The target is a glycosyltransferase subfamily 4-like N-terminal domain-containing protein from the bacterial candidate phyla. The site combines a long loop rich in hydrophobic residues with neighbouring helices that carry both nonpolar and positively charged side chains.

Target sequence: MKKIIIATDMWYPEVNGVVRATEMILPYLEKQGFEVKIIHPGLFLSVPLFLYPEMRISFFTKRKIKKIIEDFKPDFIHIVTEWTVGTAVRSVCLQKNLKFTASYHGNISKYAEFYAGIKSRLLFNFVYDRFRKFHKPAALNMVCSDSLKEELEDHGFSNLTICPMGVDSDLFRRNPNSPQQKNNFKKPVFAYFGRIAKEKSVEEFFECNLPGTKLVIGDGPLRKKFENKYKKGTKFLGYKSGQDLVDWLSVCDVFVFPSRTETFGLVILEAMACGVPVAAHNVMGPKDIITSGVDGILDENLEKAALACLGISRDKCREKALKFSWEKSADYFIDNLVKV

The starting design, a 93-residue minibinder that meets the site with two helices: GLEEMLEFIEAFFEYIRRLIELFLEEYEEMKRELEEELQDIIENTGDPEAIQAVIEDFLTNLRESWEELQDFITMLTMIFLEIVKDMWRKILQ

In silico complex, binder last:
């Protein structure tokens, strides 16, 4: 039986792409004979990070981490995030001459957006320098895409390997008998699915002049503001998940993804797995998934991209999404682990 | 406006104060654990090398934990100052 410690500063009850990606590979690790132990903020006194509550700051972590490692005797150690838990596990590994691997999820743009939209070269360089130093002693550093790998190489990061994310294509599959067909929305149906927040640039979707119906699926701090401002011609459906979300996606013709701050974009794959073409900017995330003109449209003008998506083959969208499975993601993850 | 900026500054320093308070709470728990561990050694063996090892481990963990908190607060302060500068610039416009 192979033993792995996975260390993270982000865990339940938080819901985000980092937590979800970590969660989704666990069953496949167990199938491959791994016993998994998660070191997460719930094991310690912790508080949310100032202005970034998805990340937690944990205190006095090293003593307990040393005991966990000594008792569990892991064959592999992987660090998902670079904050207090991640730093403490890294420090213990260095003190004990244990090799480890790490992930880099690349939230520089998101951090800047979250902290009042500041774009400062000094701040970006400071953050990159800190993360580069964090990742330097890792035997391998896993990144989700070629775009992120190239960006990090340009900033002097080393020991980088690709570990793509995935999609649950058994769940995310067009339901031709969706109960949401009863709504008889005026076609075409354009949708945004995701968190309704400043960093997602959702206003760009609302401001598109599009025929038919606009749907917004999700919730977030700006929902009430945008619902009040854009309720004419746009339907706000609230948070949807699981089969309910799939049933709603099954009546959509185009998914409009305005965000420029994603490193991958799991919702892009989810929409495409349901056969829904995605209109997005040609930036990191969308450009690592979509082949423009084939399975979606990448353009600075989202209105133009959304309209062009009406001519995109829905079968091609799903074919692309099927290349991204959590089983393959787990295979890449396992292949890149390094024995302590 | 100005009022929003001042509220943001107050929220930041209140956050820092709370971090230090939580650190000190955890220190007190570590100290209780140390006292219990030392009492066990004294009652069972009284081994001076075991006593010294426990004390050195405690002091090392305390020092490393304090240094990590200091590094984190430094990073937060740099980010905070850039945000405040941006808020002030917007007020002047």
């Amino acid at each position: 039986m192979k033993k792995i410690i996975i260390a993270t500063d982000m865990w339940y009850p938080e819901v985000n792409g980092v937590v979800r990606a970590t969660e989704m590979i666990l069953p496949y690790l167990e199938k491959q004979g791994f016993e998994v132990k998660i070191i997460h903020p719930g094991l310690f006194l912790s508080v949310p990070l100032f202005l970034y509550p998805e990340m937690r700051i944990s205190f006095f972590t090293k003593r307990k981490i040393k005991k966990i490692i000594e008792d569990f005797k892991p064959d592999f150690i992987h660090i998902v995030t670079e904050w207090t838990v991640g730093t403490a596990v890294r420090s213990v590994c260095l003190q004990k001459n244990l090799k480890f691997t790490a992930s880099y999820h690349g939230n520089i743009s998101k951090y800047a957006e979250f902290y009042a939209g500041i774009k400062s070269r000094l701040l970006f360089n400071f953050v990159y320098d800190r993360f580069r130093k964090f990742h330097k002693p890792a035997a391998l550093n896993m990144v989700c895409s070629d775009s992120l790998k190239e960006e990090l190489e340009d900033h002097g990061f080393s020991n980088l390997t690709i570990c793509p994310m995935g999609v649950d294509s058994d769940l995310f599959r067009r339901n031709p008998n969706s109960p949401q067909q009863k709504n008889n929305f005026k076609k075409p149906v354009f949708a945004y699915f995701g968190r309704i927040a400043k960093e997602k640039s959702v206003e760009e979707f609302f401001e598109c002049n599009l025929p038919g119906t606009k749907l917004v699926i999700g919730d977030g701090p700006l929902r009430k503001k945008f619902e009040n401002k854009y309720k004419k011609g746009t339907k706000f459906l609230g948070y949807k998940s699981g089969q309910d979300l799939v049933d709603w996606l099954s009546v959509c013709d185009v998914f409009v993804f305005p965000s420029r701050t994603e490193t991958f974009g799991l919702v892009i794959l989810e929409a495409m797995a349901c056969g829904v073409p995605v209109a997005a900017h040609n930036v990191m995330g969308p450009k690592d998934i979509i082949t423009s003109g084939v399975d979606g449209i990448l353009d600075e003008n989202l209105e133009k991209a959304a309209l062009a998506c009406l001519g995109i083959s829905r079968d091609k969208c799903r074919e692309k999404a099927l290349k991204f499975s959590w089983e393959k993601s787990a295979d890449y993850f396992i292949d890149n682990l390094v024995k302590v | 406006g100005l009022e929003e900026m001042l509220e943001f500054i107050e929220a930041f320093f209140e956050y820092i104060r709370r971090l230090i308070e939580l650190f000190l709470e955890e220190y007190e728990e570590m100290k209780r654990e140390l006292e219990e561990e030392l009492q066990d050694i004294i009652e069972n063996t009284g081994d001076p090398e075991a006593i010294q090892a426990v004390i050195e481990d405690f002091l090392t963990n305390l020092r490393e934990s304090w240094e990590e908190l200091q590094d984190f607060i430094t990073m937060l302060t740099m980010i905070f100052l850039e945000i405040v500068k941006d808020m002030w610039r917007k007020i002047l416009q």

Each round tries a mutation on the working design, the best variant so far. All structures and effects on binding come from computer prediction, not from measurement.

## Round 1: F72I

F72I, in the binder's second helix, is predicted to strengthen binding. The phenylalanine rests against target L49, I57 and W83; isoleucine keeps I57 and W83 and exchanges L49 for T84. On the first helix, binder L19 shifts from target F59 to I57, while binder F23 picks up F59. The smaller side chain may let both helices settle more comfortably, and I72 enters the working design.

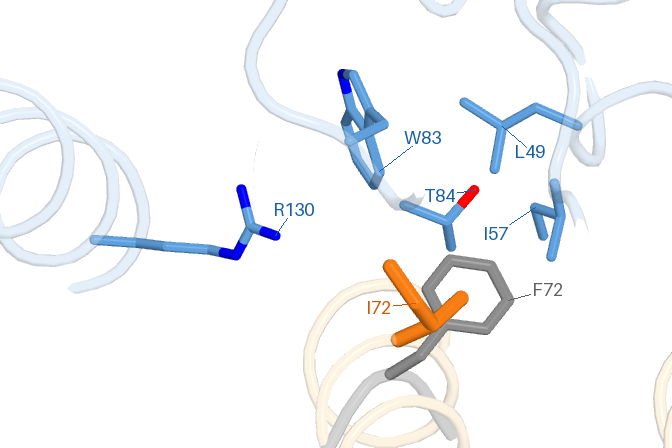
F72I, with the old side chain in gray, the new one in orange and target L49, I57, W83, T84 and R130 in blue. Only one of the repeated predictions is pictured each time, with dashes for its possible hydrogen bonds; the text counts only contacts that most of the models share.

## Round 2: L34Y

With L34Y, in the first helix, predicted affinity is higher. Leucine has no consistent partner on the target, whereas the longer tyrosine lies against target R63, and aromatic rings pair well with arginine's flat charged group. Binder Y15, L19 and L22 also gain contact with target P48, F59 and S46, respectively, although the second helix gives up some packing. Y34 is carried forward.

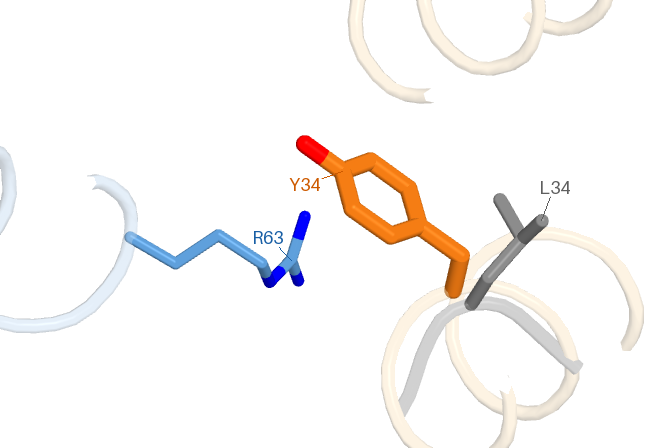
L34Y beside target R63, with the previous binder laid onto the new pose.

## Round 3: L76M

L76M, in the second helix, leaves predicted binding about the same. Both side chains sit against target L49 and F50, so one medium-sized hydrophobic residue seems to stand in for the other. The working design keeps L76.

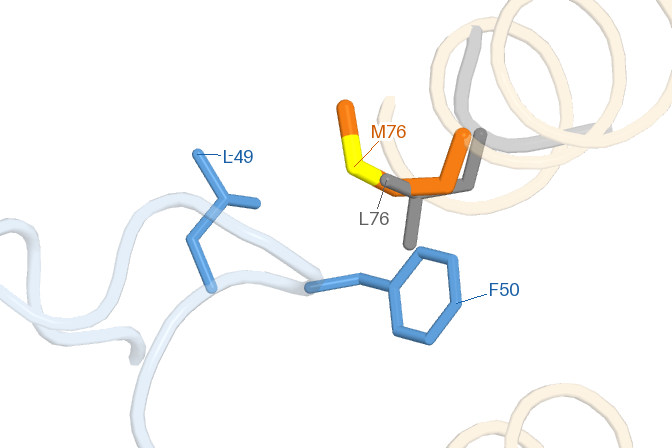
L76M with target L49 and F50.

## Round 4: N61Y

The variant with N61Y, in the second helix, is predicted to bind worse. Asparagine only grazes target F60, K62 and R63; tyrosine presses against them and hydrogen-bonds to the backbone of F60, T61 and K62. However, binder L62 loses target F60, binder E64 loses its hydrogen bond to S91, and binder E68 loses T87. The bulky ring probably gains its contacts at its neighbours' expense, and N61 stays.

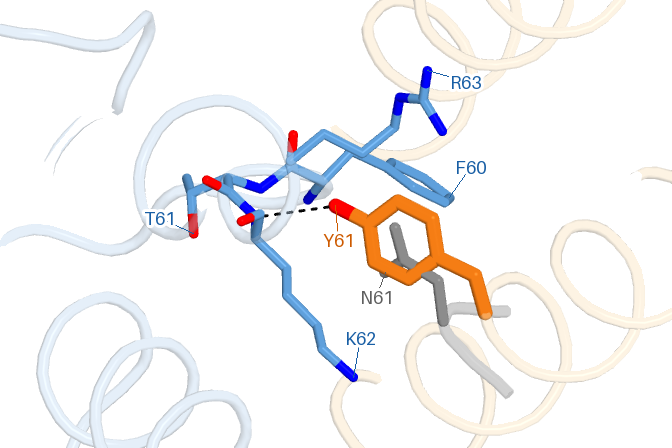
N61Y with target F60, T61, K62 and R63.

## Round 5: Y34F

Predicted binding is much weaker with Y34F, which removes only a hydroxyl group. Phenylalanine does not hold tyrosine's contact with target R63, and binder Y15, L22 and Y27 lose their packing against target P48, S46 and F60. Since neither leucine nor phenylalanine engages R63, the hydroxyl appears to help position the first helix, though no specific hydrogen bond is seen that would explain this. Y34 is retained.

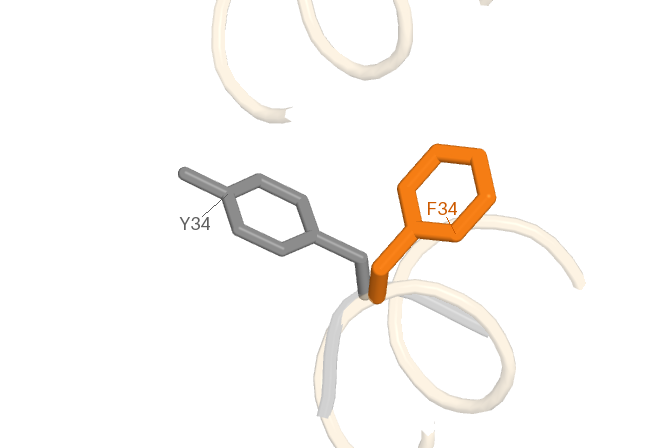
Y34F, with the previous binder laid onto the new pose and no target residue near enough to draw.

## Round 6: E33W

E33W, in the first helix, makes little difference to predicted affinity. Glutamate forms a salt bridge with target R63, and tryptophan lays its ring against the same arginine. The two interactions may be of similar worth, and the working design keeps E33.

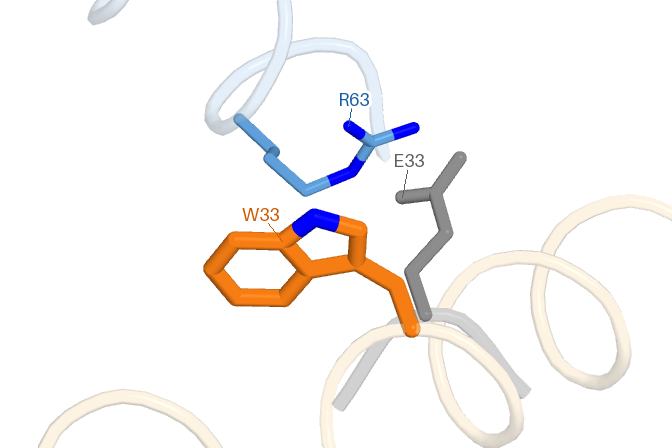
E33W next to target R63.

## Round 7: L76D

Predicted binding is essentially unchanged by L76D. Aspartate only skims target L49 and F50, where leucine makes full contact, and binder Y15 loses its hydrogen bonds to the target backbone. Such losses, with a charge beside a hydrophobic patch, would ordinarily be costly, so the contacts do not explain this result. L76 remains.

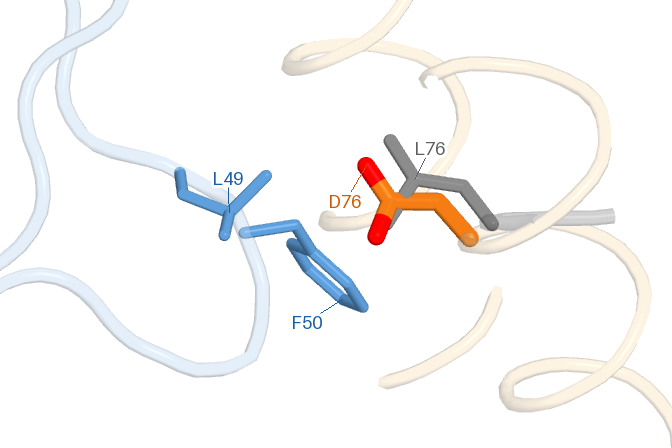
L76D with target L49 and F50.

## Round 8: E82W

E82W, late in the second helix, is predicted to weaken binding. Glutamate touches target A116 and S120, while tryptophan touches A116 and L123. Binder M78 loses its own contact with L123, and the hydrogen bond from binder E64 to target S91 disappears. The large ring may be competing for a surface that is already covered, and the mutation is dropped.

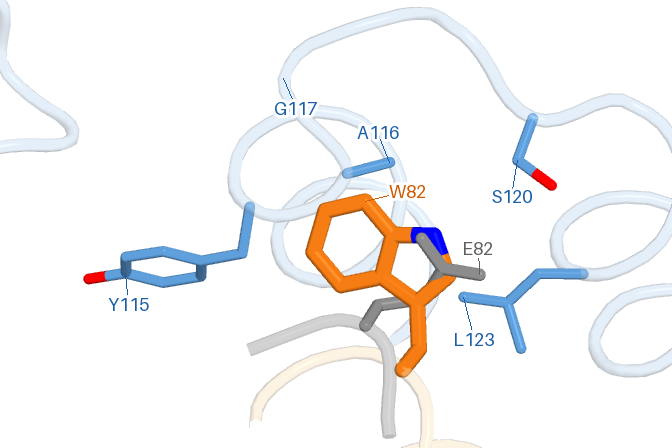
E82W among target Y115, A116, G117, S120 and L123.

## Round 9: M75Q

Predicted affinity is lower with M75Q, in the second helix. Methionine nestles among target W83, I108, F126 and V127. Glutamine keeps only F126 of these and hydrogen-bonds to target R130, while binder I79 loses target L123. The new polar bond apparently cannot repay the lost hydrophobic packing, so M75 stays.

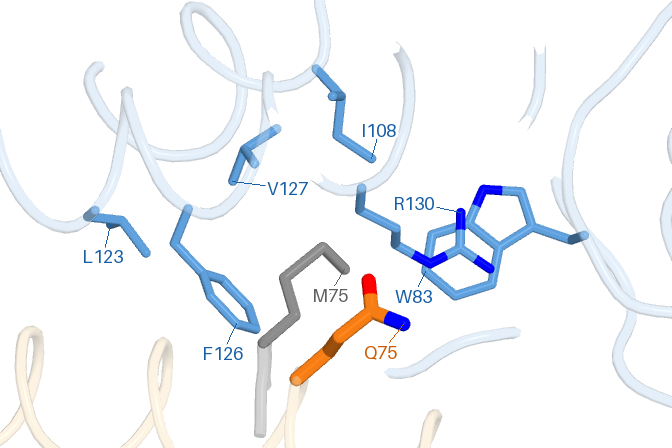
M75Q with target W83, I108, L123, F126, V127 and R130.

## Round 10: L22F

With L22F, in the first helix, the design is predicted to bind better. Leucine and phenylalanine touch the same target residues, L45, S46, V47 and F59, so no new partner accounts for the gain. The broader ring plausibly covers this largely nonpolar stretch of loop more fully. F22 joins the working design.

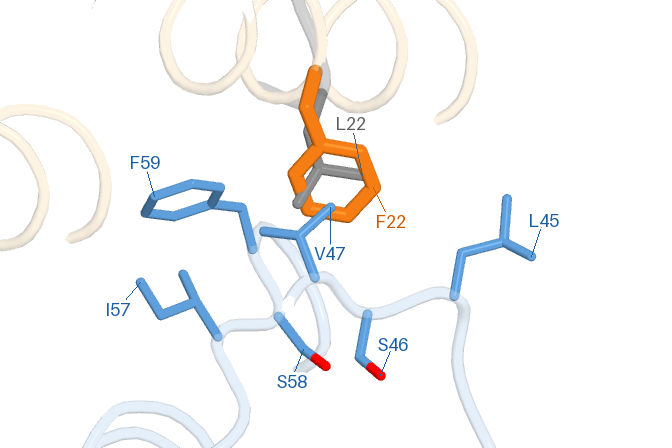
L22F against target L45, S46, V47, I57, S58 and F59.

## Round 11: F12M

F12M, early in the first helix, has no clear effect on predicted binding. Methionine gives up phenylalanine's contact with target F50. Binder L76 also leaves F50, but binder F80 comes into contact with it, which may compensate. The working design retains F12.

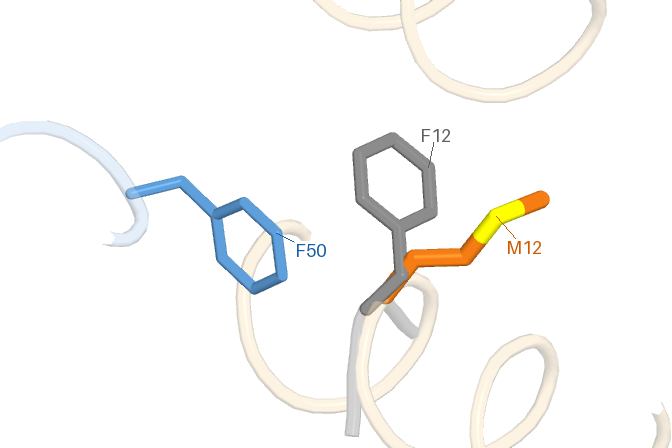
F12M near target F50.

## Round 12: M78Y

Predicted affinity stays about level with M78Y, in the second helix. Tyrosine, like methionine, lies on target L122, L123 and F126, while binder M75 and I79 lose target V127 and L123, respectively. Extra bulk seems to bring no net benefit here, and M78 is kept.

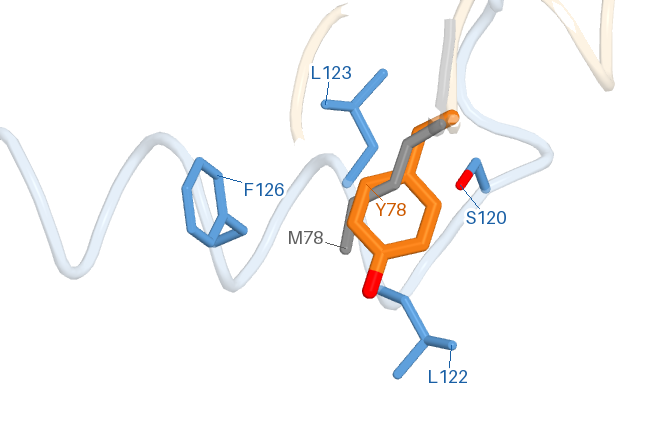
M78Y with target S120, L122, L123 and F126.

## Round 13: A11S

The A11S variant, altered in the first helix, is predicted to bind about as well as the working design. Alanine and serine both merely brush target F50, suggesting that a small change at this edge matters little. A11 stays.

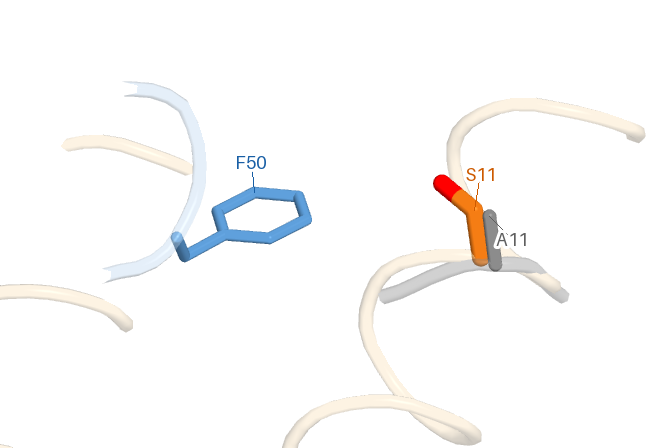
A11S near target F50.

## Round 14: M30F

M30F, in the first helix, leaves predicted affinity much as it is. Either side chain rests on target F60, and the variant adds packing between binder N61 and target K62. Methionine apparently already supplies enough nonpolar surface, and it is retained.

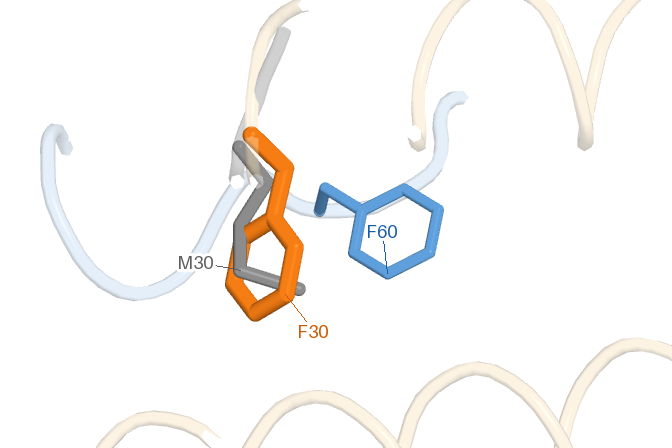
M30F beside target F60.

## Round 15: E33Y

Predicted binding holds steady with E33Y. Tyrosine replaces the salt bridge to target R63 with ring packing, as tryptophan does, again suggesting an even trade. The working design keeps E33.

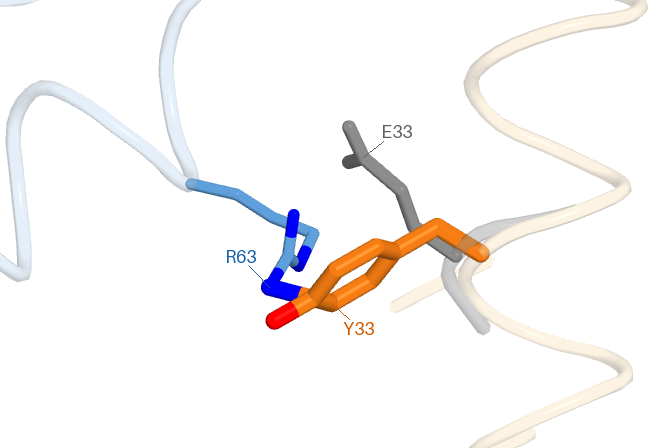
E33Y next to target R63.

## The resulting design

The best variant of the series carries L22F, L34Y and F72I, and its predicted binding is much stronger than that of the starting design.

Final sequence: GLEEMLEFIEAFFEYIRRLIEFFLEEYEEMKREYEEELQDIIENTGDPEAIQAVIEDFLTNLRESWEELQDIITMLTMIFLEIVKDMWRKILQ

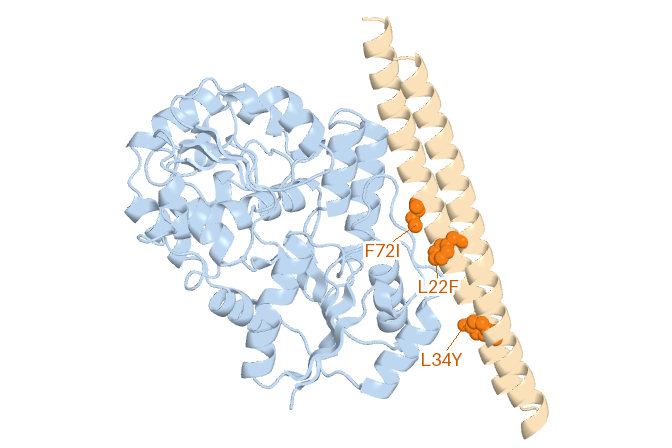
The final complex, with the target in pale blue, the binder in pale orange and the side chains changed by L22F, L34Y and F72I as orange spheres.

## What this target wants from a binder

The predictions favor hydrophobic cover along the target's loop. Binder F8, F12, Y15 and L76 gather around target F50, with Y15 also hydrogen-bonding to the loop's backbone, though positions 12 and 76 tolerate the substitutions tried. Binder F23, Y27, M30 and L62 surround target F60. The preferred size depends on the position: phenylalanine over leucine at binder position 22, but isoleucine over phenylalanine at 72.

Around target R63, the predictions favor tyrosine at binder position 34, hydroxyl included. Binder E33 and E37 form salt bridges to that arginine, although tryptophan or tyrosine serves about as well at 33. On the second helix, the acidic D57, E64 and E68 pair with target K66, K62 and R130, and nonpolar methionine is favored at binder position 75, against target W83 and F126.

The changes to avoid, by these predictions, are removing the hydroxyl at binder position 34, putting a polar amide at 75, and adding a large ring at 61 or 82, where new contacts come with the loss of existing ones.